The binder covered a largely helical surface of the flagellar basal body rod protein FlgB from Bacillota, where leucine, isoleucine, valine and phenylalanine side chains lay among polar and charged ones. It was a 65-residue minibinder that met this surface with two helices. The structures and binding effects described here, however reasonable they appear, were computed and not measured.

Target sequence: MISNNMYNGINILGKSLDASLMRHNVISENIANEDTPGYKRKDVKFEGLLQEALLSNNKLSDIDTNALTPQVVVDKANLSYRLDGNNVNIDTEMTELTKNQIKFNVLVDQVSNNFSRIKTVLSR

Starting binder sequence: NPPPTTPKEVPKELQRKMLRNAISKISAAIARVKREHDEGDPKVQESILFLKMVREILRSRLAGV

Folding the sequences together gives this model.
């Protein structure tokens, strides 16, 4: 039987993967709307939520993973030099896309090798 | 990898490639665990279940791209 602590670890990793995939979609939408007057760029809120949950809890088993859901947000505070009200900066969006690809690949590599962490815990 | 003629098509194809590569890596990890450990061991079964759950998330996302 999977322990509650291990089960929450699996759920958190799954939500982290989902957040990265959502961020890819959101950045792609921003890039596609670089020429759309009045468009406000979107972002994904997740890592701050995860950090707060980890700081507020001593154990993974205490974290309410249902409350830890990635959220798409509109970035209205990112001011623009543009006269058309669009706040997309294509160079910044392309950089964020690349950063997200790297983070996704690192997360997948960590997951593919995570069997050693599970094995270490189980073999105690 | 030809240069894109439409900016919208490049990000979707890149996302599909990322998801396929990730699924392949997880599948290889499952095969490695089965090869290196006793699959009848419940602890090994838990490791395999974890990897399979992550792979299903990735497959679901690929189907939606």

Each variant carried one mutation and was compared with the template, meaning the best design up to that point. The starting binder served as the initial template.

All told, the Arg61→Met variant was predicted to bind the target more weakly. In the template, Arg61 on the binder's second helix formed a salt bridge with target Asp18 and lay against target Leu21. The variant could not be placed reliably, but methionine has no charge, so loss of the salt bridge was a likely cause.

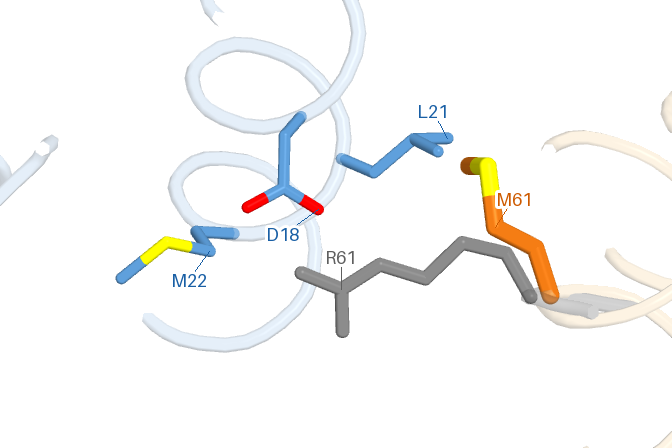
Arg61→Met overlaid on the template's pose near target Asp18, Leu21 and Met22, with the old side chain in gray, the new one in orange and target residues in blue. In every panel, a dashed line is a polar contact in that particular model; the discussion ignores those that don't recur across predictions.

Gln15→Leu was evaluated next, and the result was a tighter predicted binder than the template. Gln15, on the first helix, had hydrogen-bonded to target Asn25 and the backbone of target Leu21 while resting against target His24. Leucine kept only the His24 contact, and binder Lys43 also lost its contact with target Leu122. Nonpolar packing may have been worth more here than hydrogen bonds that compete with water. This variant became the template.

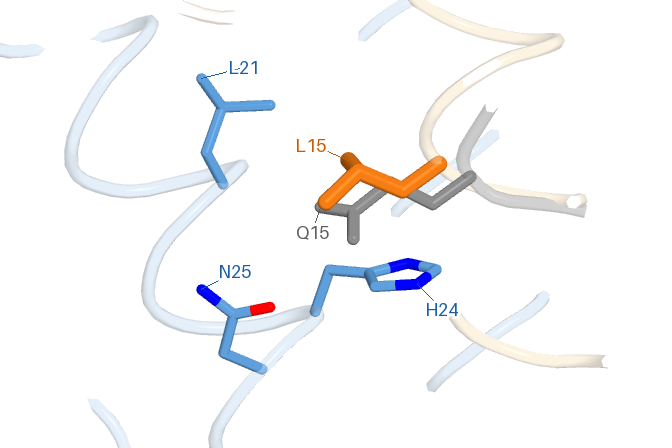
Gln15→Leu with target Leu21, His24 and Asn25.

With the template as the baseline, Ser47→Met lowered the computed affinity. Both side chains at this second-helix position touched target Phe115, and the variant added a contact between binder Met53 and target Ile2. These contacts did not explain the decline, and serine was retained.

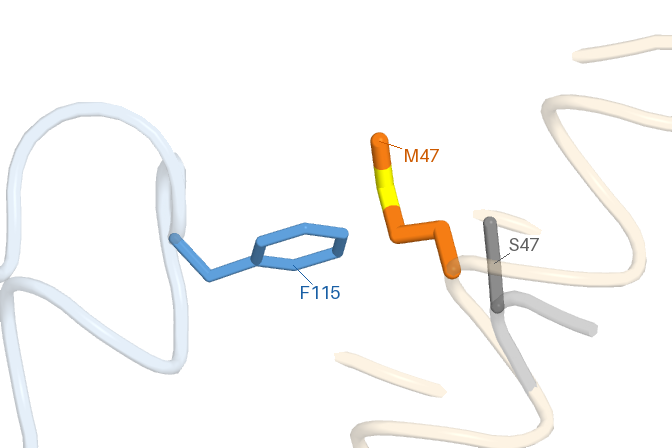
Ser47→Met beside target Phe115.

When Met18→Val was tried, modelled binding dropped sharply. Met18 had extended from the first helix to target Gln101 and Phe104, and no dependable arrangement emerged for the variant. Valine is shorter, branches close to the backbone and is less favorable in a helix, so it probably could not fill the same space.

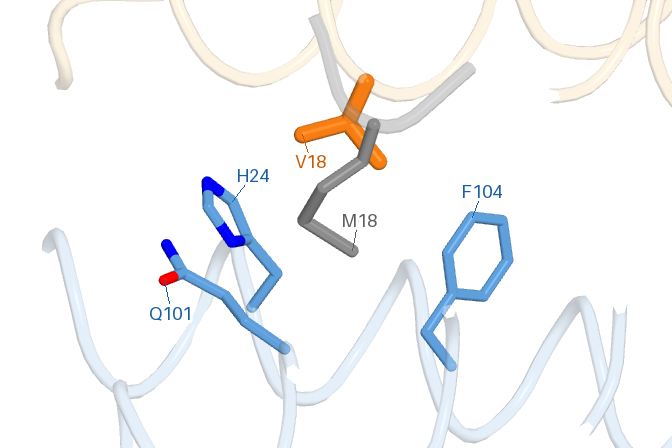
Met18→Val with target His24, Gln101 and Phe104.

On the predictions, Arg61→Asn amounted to a large loss for binding. The variant's position on the target was uncertain. A short, neutral amide would be expected to reproduce neither arginine's charge pairing with target Asp18 nor its reach across target Leu21, which suggested that polarity alone was insufficient.

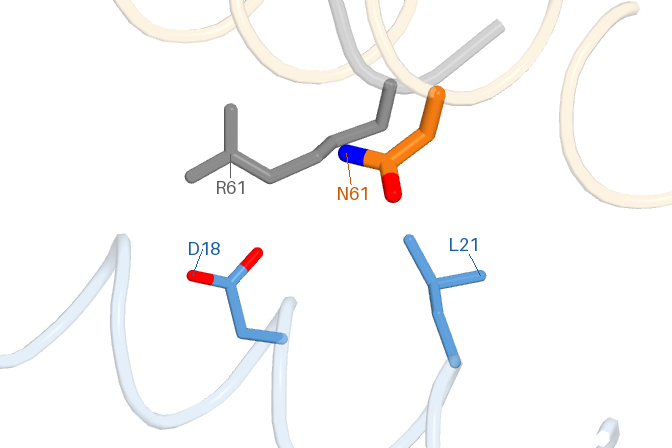
Arg61→Asn near target Asp18 and Leu21.

Overall, the Ala22→Gly variant was computed to bind more weakly. The methyl group of Ala22, on the first helix, had fitted against target Phe104 and Val108, whereas glycine only grazed Val108. Binder Ile26 also lost contact with target Ser112. Removing the methyl probably left a small gap, and glycine's flexibility may have loosened the helix.

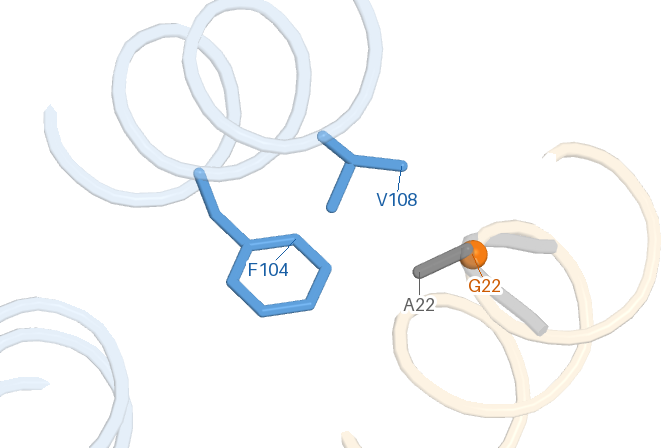
Ala22→Gly with target Phe104 and Val108.

Evaluation of Arg61→Tyr gave a far looser predicted binder than the template, without a trustworthy bound structure. Tyrosine offers ample surface for packing near target Leu21 but no positive charge for target Asp18. As with methionine and asparagine, the missing salt bridge was a plausible cause, perhaps compounded here by the rigid ring.

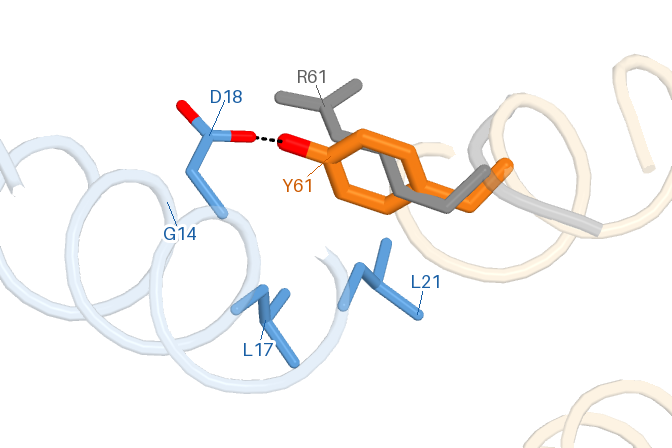
Arg61→Tyr among target Gly14, Leu17, Asp18 and Leu21.

Relative to the template, Ile26→Trp greatly lowered the predicted affinity. Ile26, on the first helix, had rested against target Ser112. The tryptophan's contacts could not be established, although its much larger ring system may have been too bulky to fit between the binder and target helices.

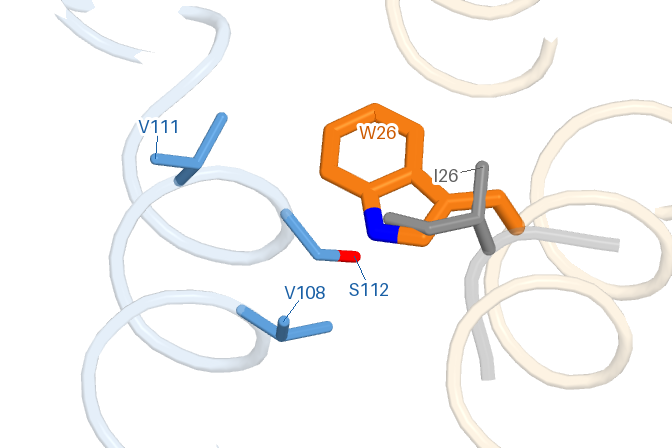
Ile26→Trp with target Val108, Val111 and Ser112.

Ala22→Tyr was tried, and binding fell steeply in the model. The variant had no well-defined placement, but alanine's close fit against target Phe104 and Val108 implied little room for an aromatic ring. Together with the glycine result, this pointed to a site suited to a small side chain.

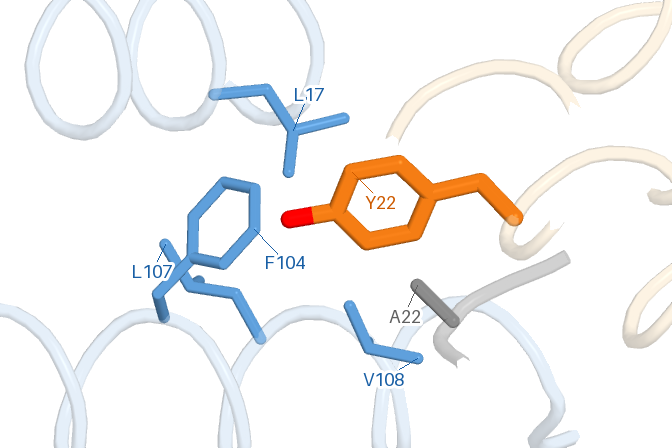
Ala22→Tyr among target Leu17, Phe104, Leu107 and Val108.

Leu58→His was best read as a large loss for predicted binding. In the template, Leu58 on the second helix contacted both Leu17 and Phe104 of the target. The variant's geometry remained unresolved. Burying a polar imidazole between these hydrophobic residues would probably cost hydrogen bonds to water without replacing them.

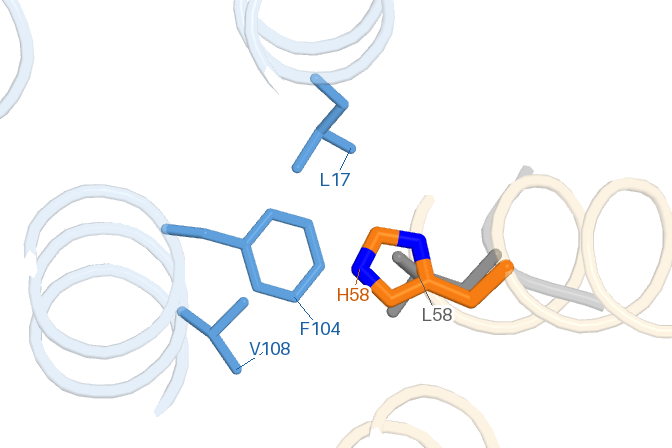
Leu58→His overlaid on the template's pose, with target Leu17, Phe104 and Val108.

On balance, the Lys25→Met variant was expected to bind more weakly. Lys25, on the first helix, had lain along target Val108 and formed a salt bridge with target Asp109. Methionine touched both residues but could not pair with the charge, and binder Leu58 lost its contact with target Phe104. Similar length without the positive charge was apparently an incomplete substitute.

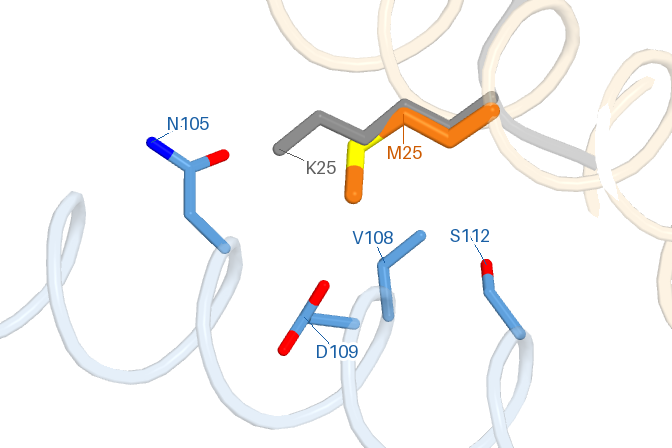
Lys25→Met with target Asn105, Val108, Asp109 and Ser112.

The next mutation evaluated, Ser47→Ala, gave a looser modelled binder than the template. Alanine preserved the contact with target Phe115, while binder His37 gained one with target Lys119 and binder Leu51 gained one with Phe115. The contacts again left the decline unexplained, although serine had now outranked both a larger and a smaller nonpolar replacement.

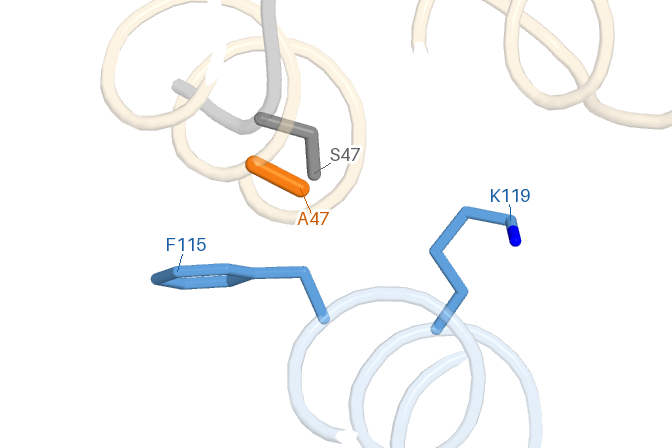
Ser47→Ala near target Phe115 and Lys119.

Against the template baseline, Arg32→Ser raised the predicted affinity. Arg32, on the first helix, had hydrogen-bonded to the backbone of target Ser112. Serine made no persistent contact with the target, while binder Met53 gained one with target Ile2. That contact had also appeared in variants that ranked lower, so it was not a sufficient explanation. Holding a long, charged side chain in place may have cost more than its hydrogen bond returned. The mutation joined Leu15 in the template.

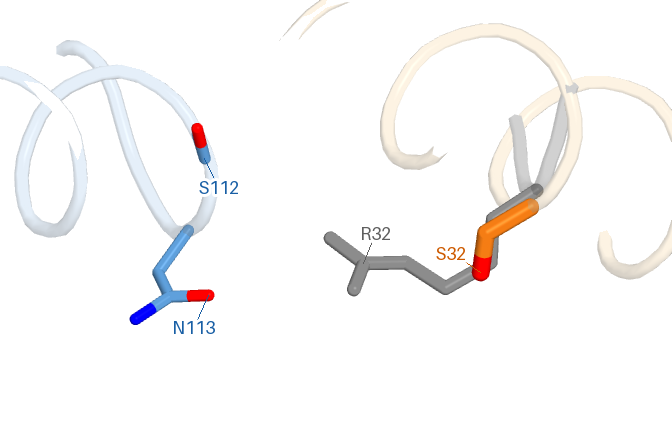
Arg32→Ser with target Ser112 and Asn113.

When Pro11→Met was tried, modelled binding rose sharply. Pro11, near the start of the first helix, had made a backbone hydrogen bond to target His24 and touched target Ser28. Methionine kept both interactions and added packing against target His24 and Leu97. Its longer, flexible side chain apparently reached nonpolar surface that the compact proline ring could not. It was carried forward with Leu15 and Ser32.

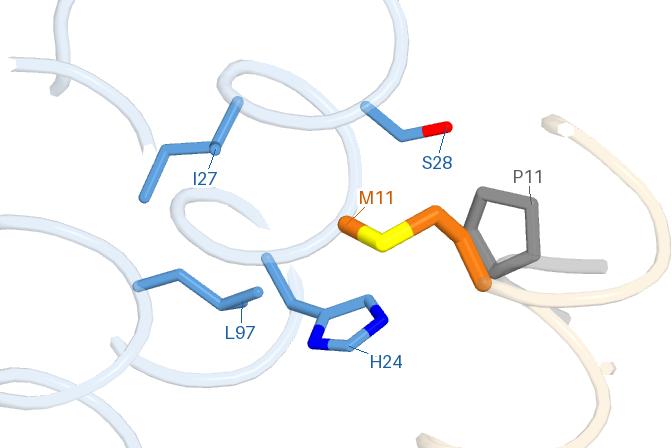
Pro11→Met among target His24, Ile27, Ser28 and Leu97.

Judged by the predictions, Leu14→Ile was essentially neutral for binding. Both isomers leaned on target His24 from the first helix, so this contact seemed insensitive to where the side chain branched. The template kept leucine.

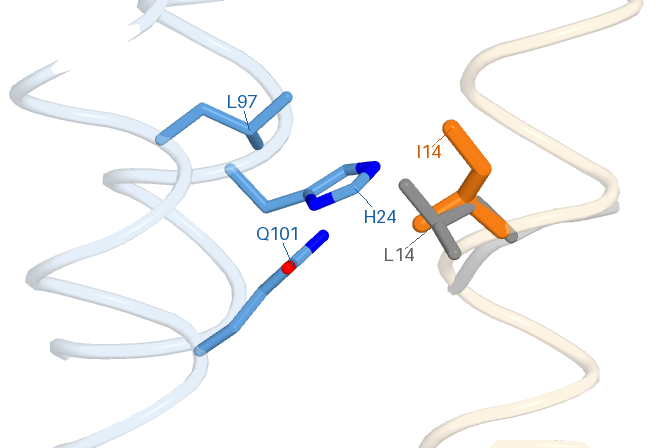
Leu14→Ile with target His24, Leu97 and Gln101.

All told, the Leu19→Arg variant was predicted to bind far more weakly. Leu19, on the first helix, had made a hydrophobic contact with target Leu21. No reliable complex was obtained with arginine, whose long side chain and charged tip were probably a poor match for this nonpolar patch.

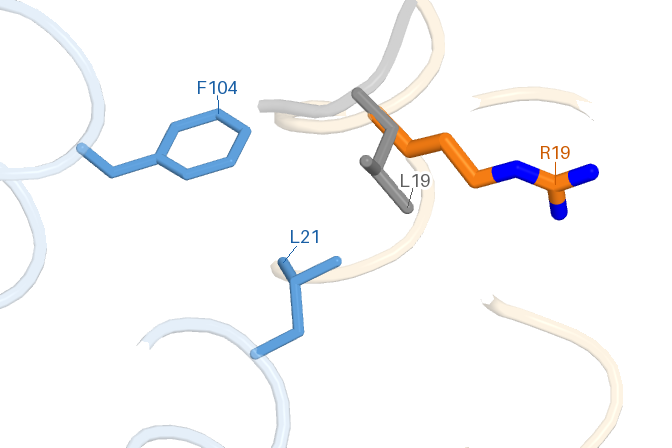
Leu19→Arg near target Leu21 and Phe104.

Asp41→Arg, on evaluation, gave a looser computed binder than the template. Asp41 lay in the loop between the binder's helices and only brushed target Ser123, and arginine formed no lasting contact. The interface therefore offered little explanation, although the charge reversal might have disturbed the loop. Aspartate was retained.

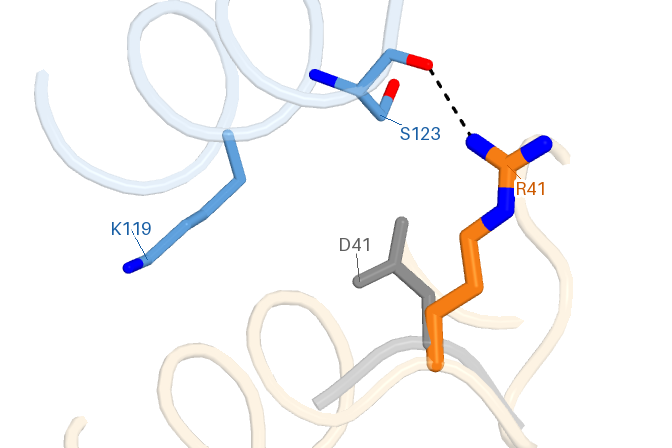
Asp41→Arg with target Lys119 and Ser123.

The best design of the series carried Pro11→Met + Gln15→Leu + Arg32→Ser. It ranked far above the starting binder in predicted binding, and its interface was modelled with confidence.

Final binder sequence: NPPPTTPKEVMKELLRKMLRNAISKISAAIASVKREHDEGDPKVQESILFLKMVREILRSRLAGV

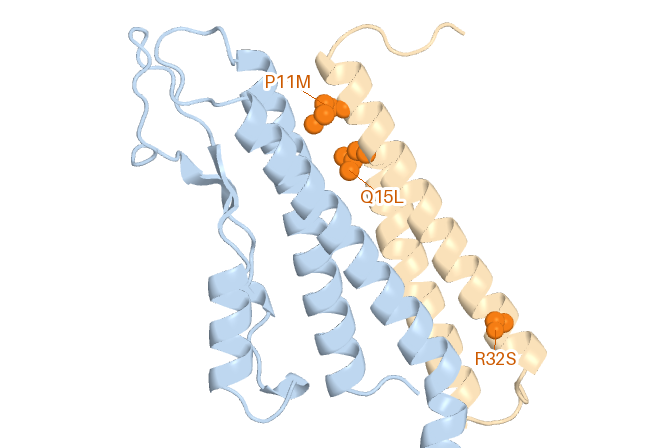
The whole final complex, with the target in pale blue, the binder in pale orange and the changed side chains Met11, Leu15 and Ser32 as orange spheres.

Taken together, the predictions favored a closely fitted hydrophobic face supported by two salt bridges. Around target His24 and Leu97, they preferred methionine at binder position 11 and leucine at 15, and accepted either leucine or isoleucine at 14. The patch formed by target Leu17, Leu21, Phe104 and Val108 was best served by the long, flexible Met18, the nonpolar Leu19 and Leu58, and the small Ala22. Binder Leu49, Phe50, Leu51, Met53, Val54 and Ile57 extended the hydrophobic face along the second helix, although they were not varied. Positive charge was favored where it had an acidic partner, with binder Lys25 facing target Asp109 and binder Arg61 facing target Asp18. Serine was the preferred residue among those compared at binder positions 32 and 47, as was aspartate at 41.

The predictions disfavored removing either salt bridge, shortening the side chain at binder position 18 or 22, placing large aromatic rings at 22 or 26, and introducing a charged or polar group at 19 or 58. Additional contacts did not by themselves improve predicted binding, and some hydrogen bonds were dispensable. The favored side chains were generally those that matched the space, polarity and charge of the target surface opposite them.